Mutational analysis of a minibinder designed against Very short patch repair protein

A phenylalanine, set between a cysteine and a tryptophan in a helical segment, marks the site considered here on the Very short patch repair protein from Actinomycetes. The binder is a helical miniprotein of 76 residues. All structures and binding outcomes below are computed, and none comes from experiment.

Target sequence: MSRQRSKNTAPEVRVRKILHSRGIRFRTDVKLEADLRTRADIAWRQLGLAIFIDGCFWHGCPEHATRPAANADWWARKLDNNVERDRQTDAVLRGRGWMVRRYWEHECADSVADDISSVINLLRLRPDRP

Starting binder sequence: SEAERREIEAAWRRAFARRPEDEDEQDRHMKAIERRFSPLVMALGDPELIEAFPQAMIEGMQRFEEDQARRRRAAR

This is the structural model for those sequences.
């Protein structure tokens, strides 16, 4: 019963709670560039790190993508468009100096937090950073 | 369970009742709905929910397009 309720928490909230428990400070729902509509789920502007947590149903997750009986072609086109939009967004952000990480909502939140922590540590070792 | 399925469907139906007015609001709205309900649908593993939720998302997107067409005509 209680295990089922904890799994029902929004995926980005699970990751944020773990980061917070580790004493890692962050911003959420961050508009990364004034001329882009894109918002990162979690970001460190000073480090140039942007995190996106992608839903499994609408971003083409190979493990959990479903095909509804009705509107299957429309749905497949929607997924393809989302994947292409993500690719284009990532390319633009990386061209502007952002480190971009995308994770699936189904990924273990502790593992995601570990990877984010490792990236933060790497970025802080750069000569022009603290 | 059947009761859990009905509760989730009622909750997302209420969320979809809001009608965004522009594309930015629509994107945020659909993202918020996805994040609230996708984990619930996956956790229950109910075949009816797995079929119904993408269909509800499709209907919400189609409704937005219909609303935008009406707004364009009304603005003439």
């Amino acid at each position: 019963m209680s295990r089922q309720r904890s799994k029902n928490t929004a995926p980005e909230v699970r990751v944020r709670k773990i980061l917070h428990s580790r004493g890692i400070r962050f911003r959420t729902d961050v508009k990364l560039e004034a001329d882009l509509r894109t918002r990162a789920d979690i970001a460190w502007r000073q480090l140039g790190l942007a995190i996106f947590i992608d839903g499994c149903f609408w971003h083409g997750c190979p493990e959990h993508a479903t095909r509804p009986a009705a509107n299957a072609d429309w749905w497949a086109r929607k997924l393809d468009n989302n994947v292409e939009r993500d690719r284009q967004t990532d390319a633009v952000l990386r061209g502007r100096g952002w480190m971009v990480r995308r994770y699936w909502e189904h990924e273990c939140a502790d593992s995601v937090a570990d990877d984010i922590s490792s990236v933060i540590n790497l970025l802080r070792l750069r000569p022009d950073r603290p | 369970s059947e009761a859990e399925r009905r509760e989730i469907e009622a909750a997302w139906r209420r969320a979809f009742a809001r009608r965004p007015e522009d594309e930015d609001e629509q994107d945020r709205h659909m993202k918020a709905i996805e994040r609230r309900f996708s984990p619930l649908v996956m956790a229950l593993g109910d075949p009816e929910l797995i079929e119904a939720f993408p269909q509800a998302m499709i209907e919400g997107m189609q409704r937005f397009e219909e609303d935008q067409a009406r707004r364009r005509r009304a603005a003439r």

Each mutant is made from the current lead, meaning the best design so far, and is compared with it. Mutations always refer to the binder. The first lead is the starting design, which the model cannot place on the target with confidence.

Mutant 1. R35K exchanges one positive side chain for another in helix 2, where the arginine has no reliably defined contacts. Computed binding is essentially unchanged, and the starting design remains the current lead. The lysine is modelled in salt bridges with target E12 and D41, but this pairing brings no clear gain in the starting background.

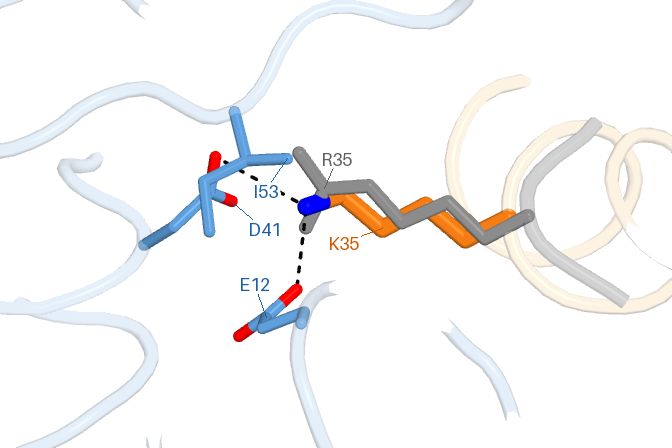
R35K, with the old side chain in gray, the new one in orange, and target E12, D41 and I53 in blue. Here and below, any dashes link polar atoms that lie close in one sampled model; a bond that most other predictions lack is treated as absent in the text.

Mutant 2. R35I replaces the same arginine with a branched hydrophobic residue. The mutant is predicted to bind more weakly and is set aside. Its placement is uncertain, so no contact explains the result, although isoleucine plausibly suits the acidic target residues E12 and D41 less well than either positive side chain.

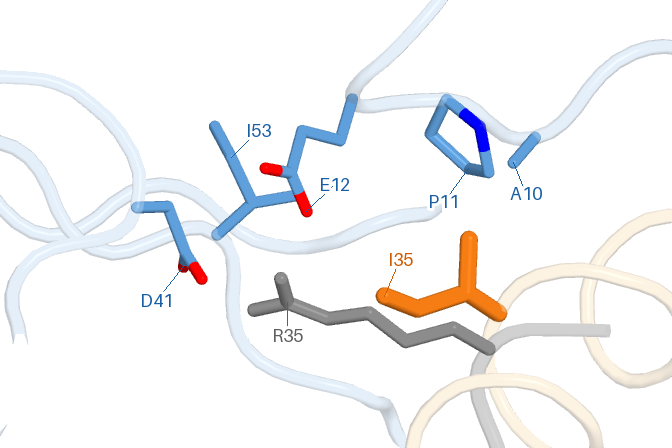
R35I, shown with target A10, P11, E12, D41 and I53.

Mutant 3. K31N+V41I+E51Q+P54R alters two positions in helix 2 and two in helix 3, none with established partners in the current lead. By the model, this combination is less likely to bind, and it is dropped. The binder still lacks a dependable orientation, and the decline cannot be assigned to any single mutation.

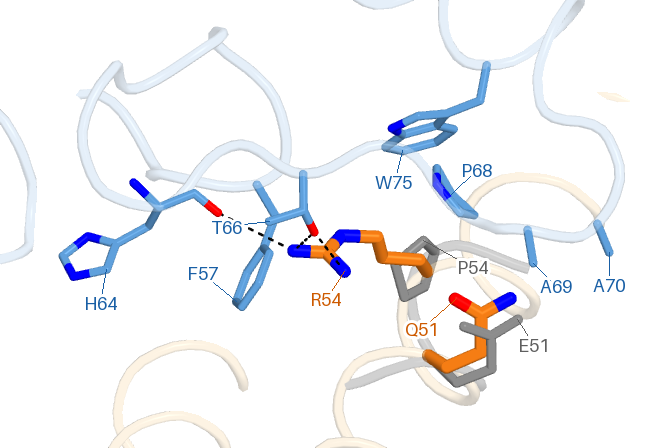
P54R and E51Q, with target residues including F57, P68, A69 and W75.

Mutant 4. E34D shortens an acidic side chain in helix 2 by one methylene group; the contacts of the glutamate are undefined. The mutation is predicted to stabilize the complex, and this mutant becomes the current lead. Binder D34 rests against target G55, F57 and W58 and hydrogen bonds to the backbone of the latter two. The shorter side chain probably holds its carboxylate at a distance that suits those backbone amides, helping to fix the binder in place.

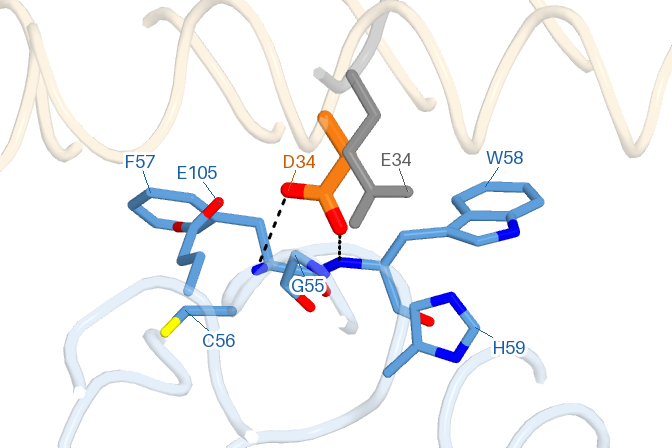
E34D beside the target segment from G55 to H59 and target E105.

Mutant 5. D34A+E51R removes that aspartate and reverses the charge of E51 in helix 3, which touches target P68 and A69 and hydrogen bonds to the A69 backbone. Computed binding goes down, so neither mutation is kept. The binder no longer settles in a defined position. Each mutation removes a carboxylate that engages the target backbone, a likely cost, but their effects are not separated here.

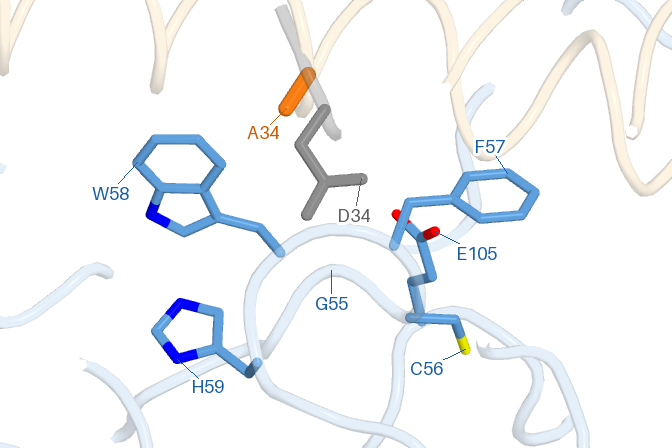
D34A, with target residues including G55, F57 and W58.

Mutant 6. R35E reverses the charge of an arginine that, in the current lead, lies against target E12 and forms salt bridges with E12 and D41. The mutant is predicted to bind far more weakly and is discarded. No reliable arrangement of the complex remains. The likely cause is that attraction to the two target carboxylates gives way to repulsion.

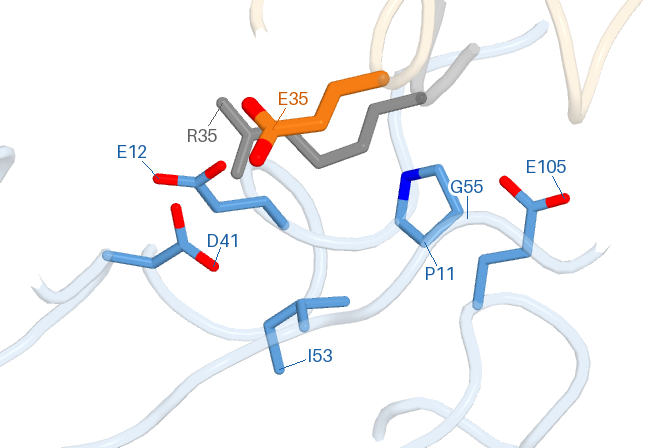
R35E, with target residues including E12, D41 and E105.

Mutant 7. R35K is made again, now in the presence of D34, replacing the arginine paired with target E12 and D41. Computed binding goes up, and the mutation joins the current lead. Lysine retains both salt bridges while giving up the packing against E12, so the contacts alone do not explain the gain. Its compact charged tip may fit this acidic site better than the broad guanidinium of arginine. Since the same mutation is neutral in mutant 1, any such advantage seems to depend on D34 positioning the helix.

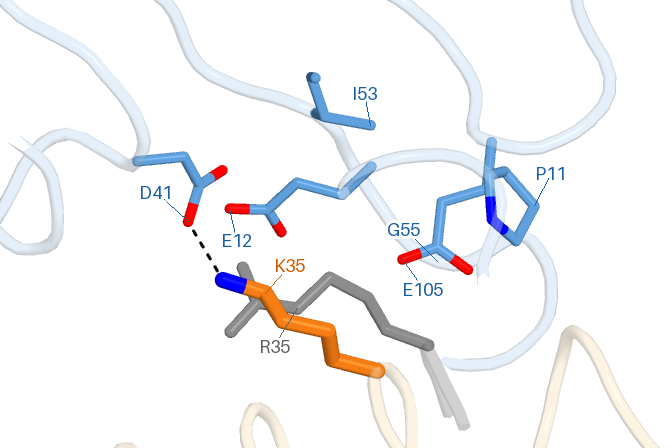
R35K, shown with target P11, E12, D41, I53, G55 and E105.

Mutant 8. P39E+M57F replaces a helix 2 proline that contacts target P11 and E105, and a helix 3 methionine that contacts target W58 and W75. The pair is predicted to destabilize the complex and is not retained. The binder shifts, with E39 meeting target A10 and P11 and the new phenylalanine reaching only W75. Binder D27 loses its salt bridge to target R85, binder D24 trades target R37 for target K31, and binder R28 comes against the like-charged target R39. This rearrangement probably underlies the loss, and either mutation could cause it.

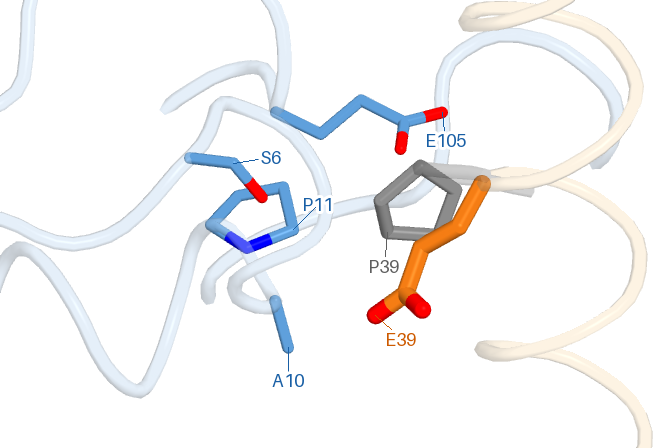
P39E near target S6, A10, P11 and E105.

Mutant 9. S38T adds a methyl group to a helix 2 serine lying against target F57. The model rates the mutant less likely to bind, and the current lead stands. Threonine touches target F57 and E105, and binder P54 and M61 gain contacts with target P68 and W75, respectively. However, binder V41 leaves target F57, and binder Q62 loses its hydrogen bond to target N71. A branched side chain may be too bulky at this close approach.

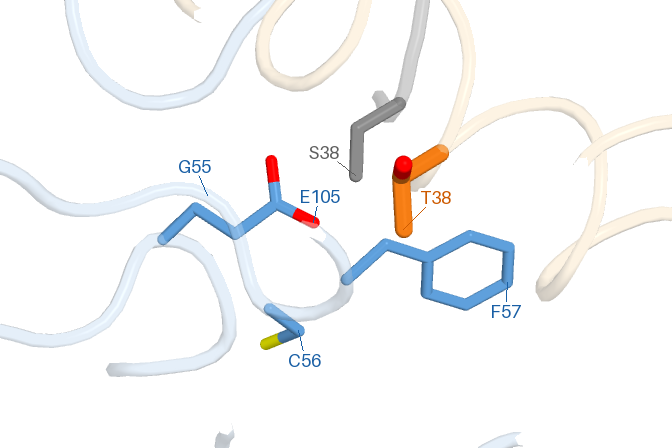
S38T beside target G55, C56, F57 and E105.

Mutant 10. D34M puts a longer, nonpolar side chain in place of the aspartate that contacts target G55 and bonds to the backbone of F57 and W58. Computed binding falls steeply, and the aspartate stays. The model cannot position this mutant reliably. Methionine cannot reproduce the hydrogen bonds of a carboxylate, and together with the glutamate comparison this suggests that position 34 needs both the acidic group and a short reach.

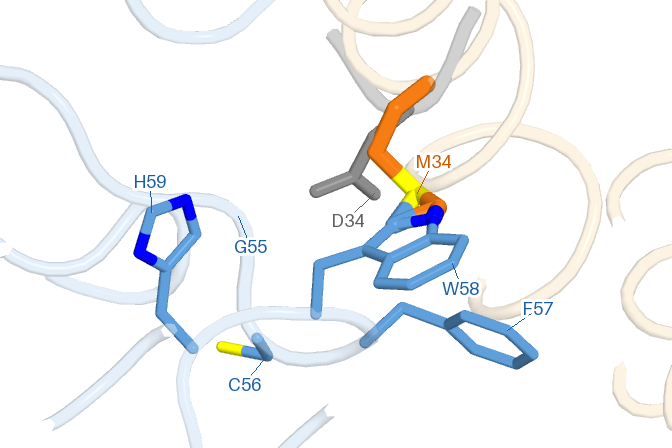
D34M alongside target G55, C56, F57, W58 and H59.

Mutant 11. M42E introduces a charge in helix 2, where methionine lies against target F57 and H64. Weaker binding is predicted, and the mutation is rejected. The orientation of the binder becomes uncertain. Glutamate presumably pays a penalty for shedding water beside an aromatic surface that methionine covers readily.

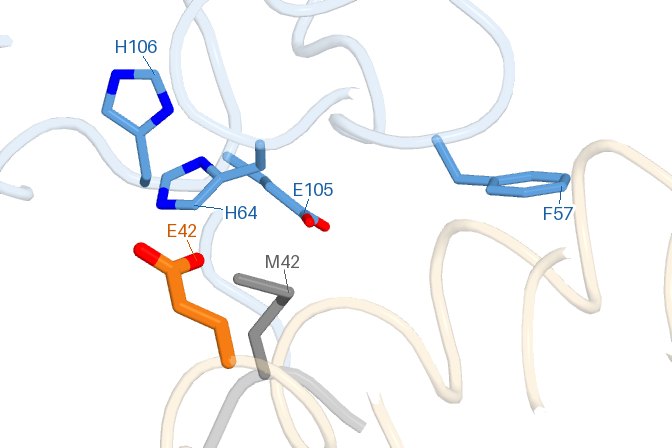
M42E, shown with target F57, H64, E105 and H106.

Mutant 12. V41F enlarges a helix 2 valine that touches target F57. It is predicted to destabilize the complex severely, leaving the current lead in place. No trustworthy contacts can be assigned to the mutant. Although two aromatic rings can pack favorably, there is probably too little room for a second ring here.

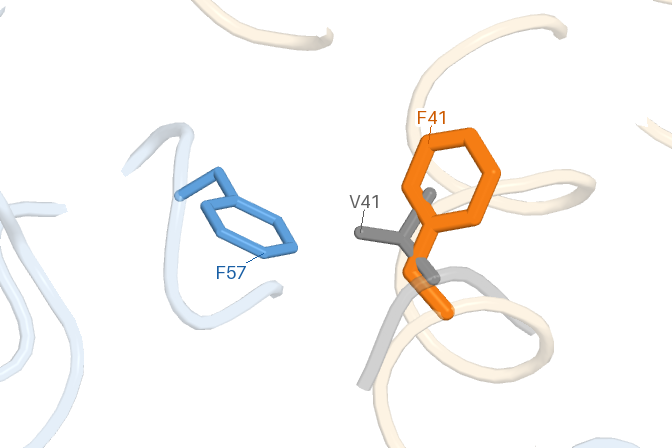
V41F next to target F57.

Mutant 13. M42I substitutes a branched hydrophobic residue for the methionine on target F57 and H64. This mutant is predicted to bind more tightly and takes over as the current lead. Isoleucine keeps both contacts and adds target C56. Binder K35 gains a hydrogen bond to the backbone of target I53 and a contact with target E105, and binder I50 reaches target T66, although binder Q62 loses its bond to target N71. A compact, less flexible nonpolar side chain appears to seat helix 2 more snugly.

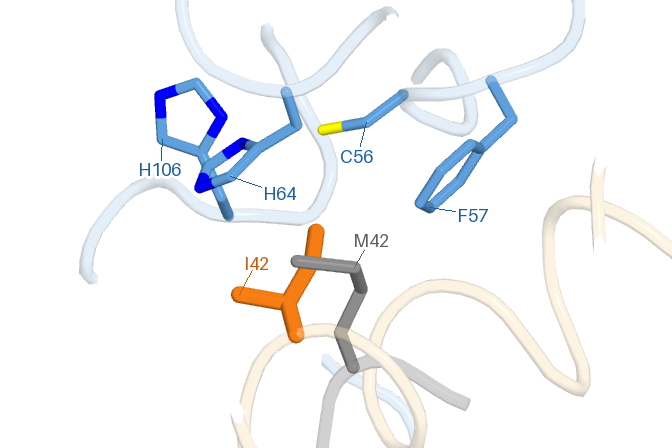
M42I among target C56, F57, H64 and H106.

Mutant 14. S38G+P54I changes the serine on target F57 and a helix 3 proline that contacts target F57, P68 and W75. The double mutant is more likely to bind, by the model, and both mutations are carried forward. Glycine only grazes F57, while isoleucine keeps the partners of the proline. Binder K31 moves from target H59 to W58, binder M57 gains target F57, and binder Q55 hydrogen bonds to the backbone of target A70. Binder V41 and I50 lose target F57 and T66, respectively. Glycine may make room while isoleucine supports a more regular helix, but neither can be credited alone.

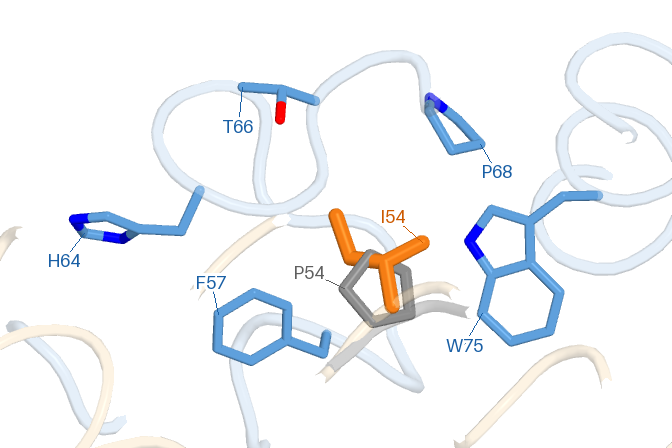
P54I, shown with target F57, H64, T66, P68 and W75.

Mutant 15. R14A+D22T+L44E+G60S changes helix 1, a loop, helix 2 and helix 3, in that order, at positions without persistent target contacts. Computed binding rises, and all four mutations enter the current lead. The new residues make no lasting contacts either, so the interface offers no explanation. An indirect effect on the fold or charge of the binder is possible.

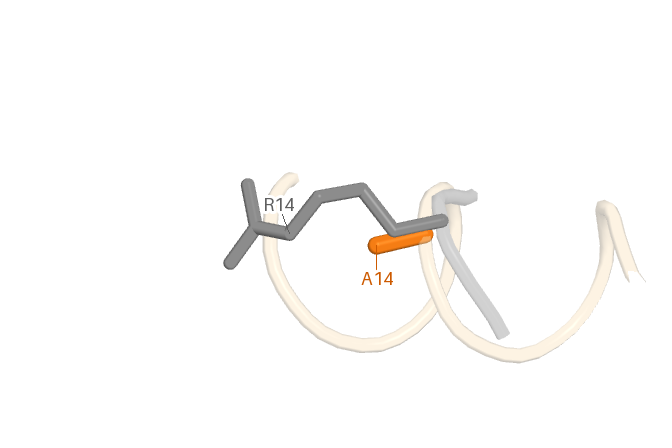
R14A, with no target residue near enough to be drawn.

Mutant 16. I54A trims the isoleucine lying against target F57, P68 and W75. The mutation is predicted to destabilize the complex and is not adopted. Alanine only brushes target T66 and P68. Binder I50 picks up target F57, but binder E51 loses its packing with target A69, binder Q55 its bond to target A70, and binder E65 its salt bridge to target K78. Nonpolar bulk at position 54 thus seems to hold much of helix 3 in place.

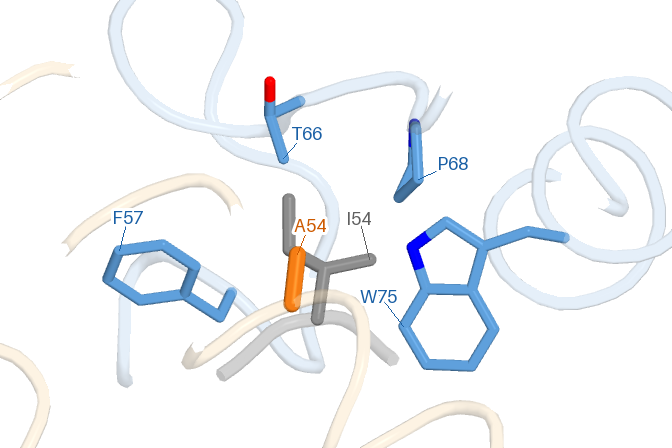
I54A near target F57, T66, P68 and W75.

Mutant 17. S1P+A56L alters the N-terminal residue and a helix 3 alanine, neither of which consistently touches the target. The mutant is predicted to bind more weakly, and the current lead is retained. Neither new residue forms a steady contact. Binder I58 loses target P68, and the hydrogen bond to target N71 passes from binder Q62, which has regained it in the current lead, to binder Q55. A small adjustment of helix 3 may be responsible, but the cause is unclear.

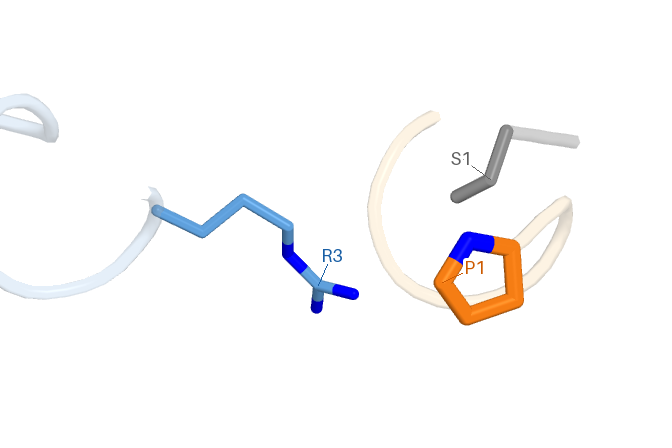
S1P with target R3, the old binder being overlaid on the new pose.

The best design overall is mutant 15, which is predicted to bind far more tightly than the starting design and has a confidently modelled interface. It carries R14A+D22T+E34D+R35K+S38G+M42I+L44E+P54I+G60S.

Final binder sequence: SEAERREIEAAWRAAFARRPETEDEQDRHMKAIDKRFGPLVIAEGDPELIEAFIQAMIESMQRFEEDQARRRRAAR

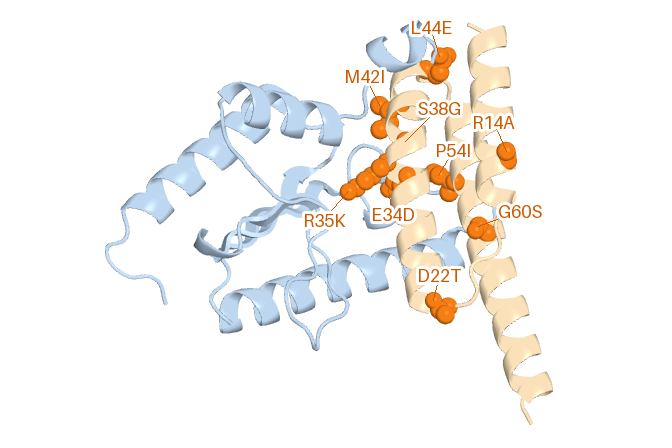
The whole final complex, with the target in pale blue, the binder in pale orange, and side chains that differ from the start as orange spheres.

Against this target, the predictions favor a binder that combines precisely placed charges with nonpolar cover for the aromatic target residues F57, W58, W74 and W75. On binder helix 2, position 34 is best served by aspartate, which engages the backbone of target F57 and W58. Position 35 calls for a positive charge facing target E12 and D41, preferably lysine once D34 is present. Position 42 favors isoleucine against target C56, F57 and H64, and position 38 appears to need a small residue.

On binder helix 3, the predictions favor a substantial hydrophobic side chain at position 54, against target F57, P68 and W75. Binder F53, M57, I58 and M61 extend this nonpolar face, joined from helix 2 by M30 on target W58 and P39 on target P11. Around it, binder D27 and E65 form salt bridges with target R85 and K78, while binder E51, Q55 and Q62 hydrogen bond to the target loop from A69 to N71. These supporting contacts appear in the final model but are not tested by single mutations.

The largest predicted penalties follow from methionine at binder position 34, a negative charge at 35 and an aromatic ring at 41. The predictions also argue against threonine at 38, glutamate at 42 and alanine at 54. Near target F57 they favor a side chain sized to each position, since both adding and removing bulk can lower computed binding.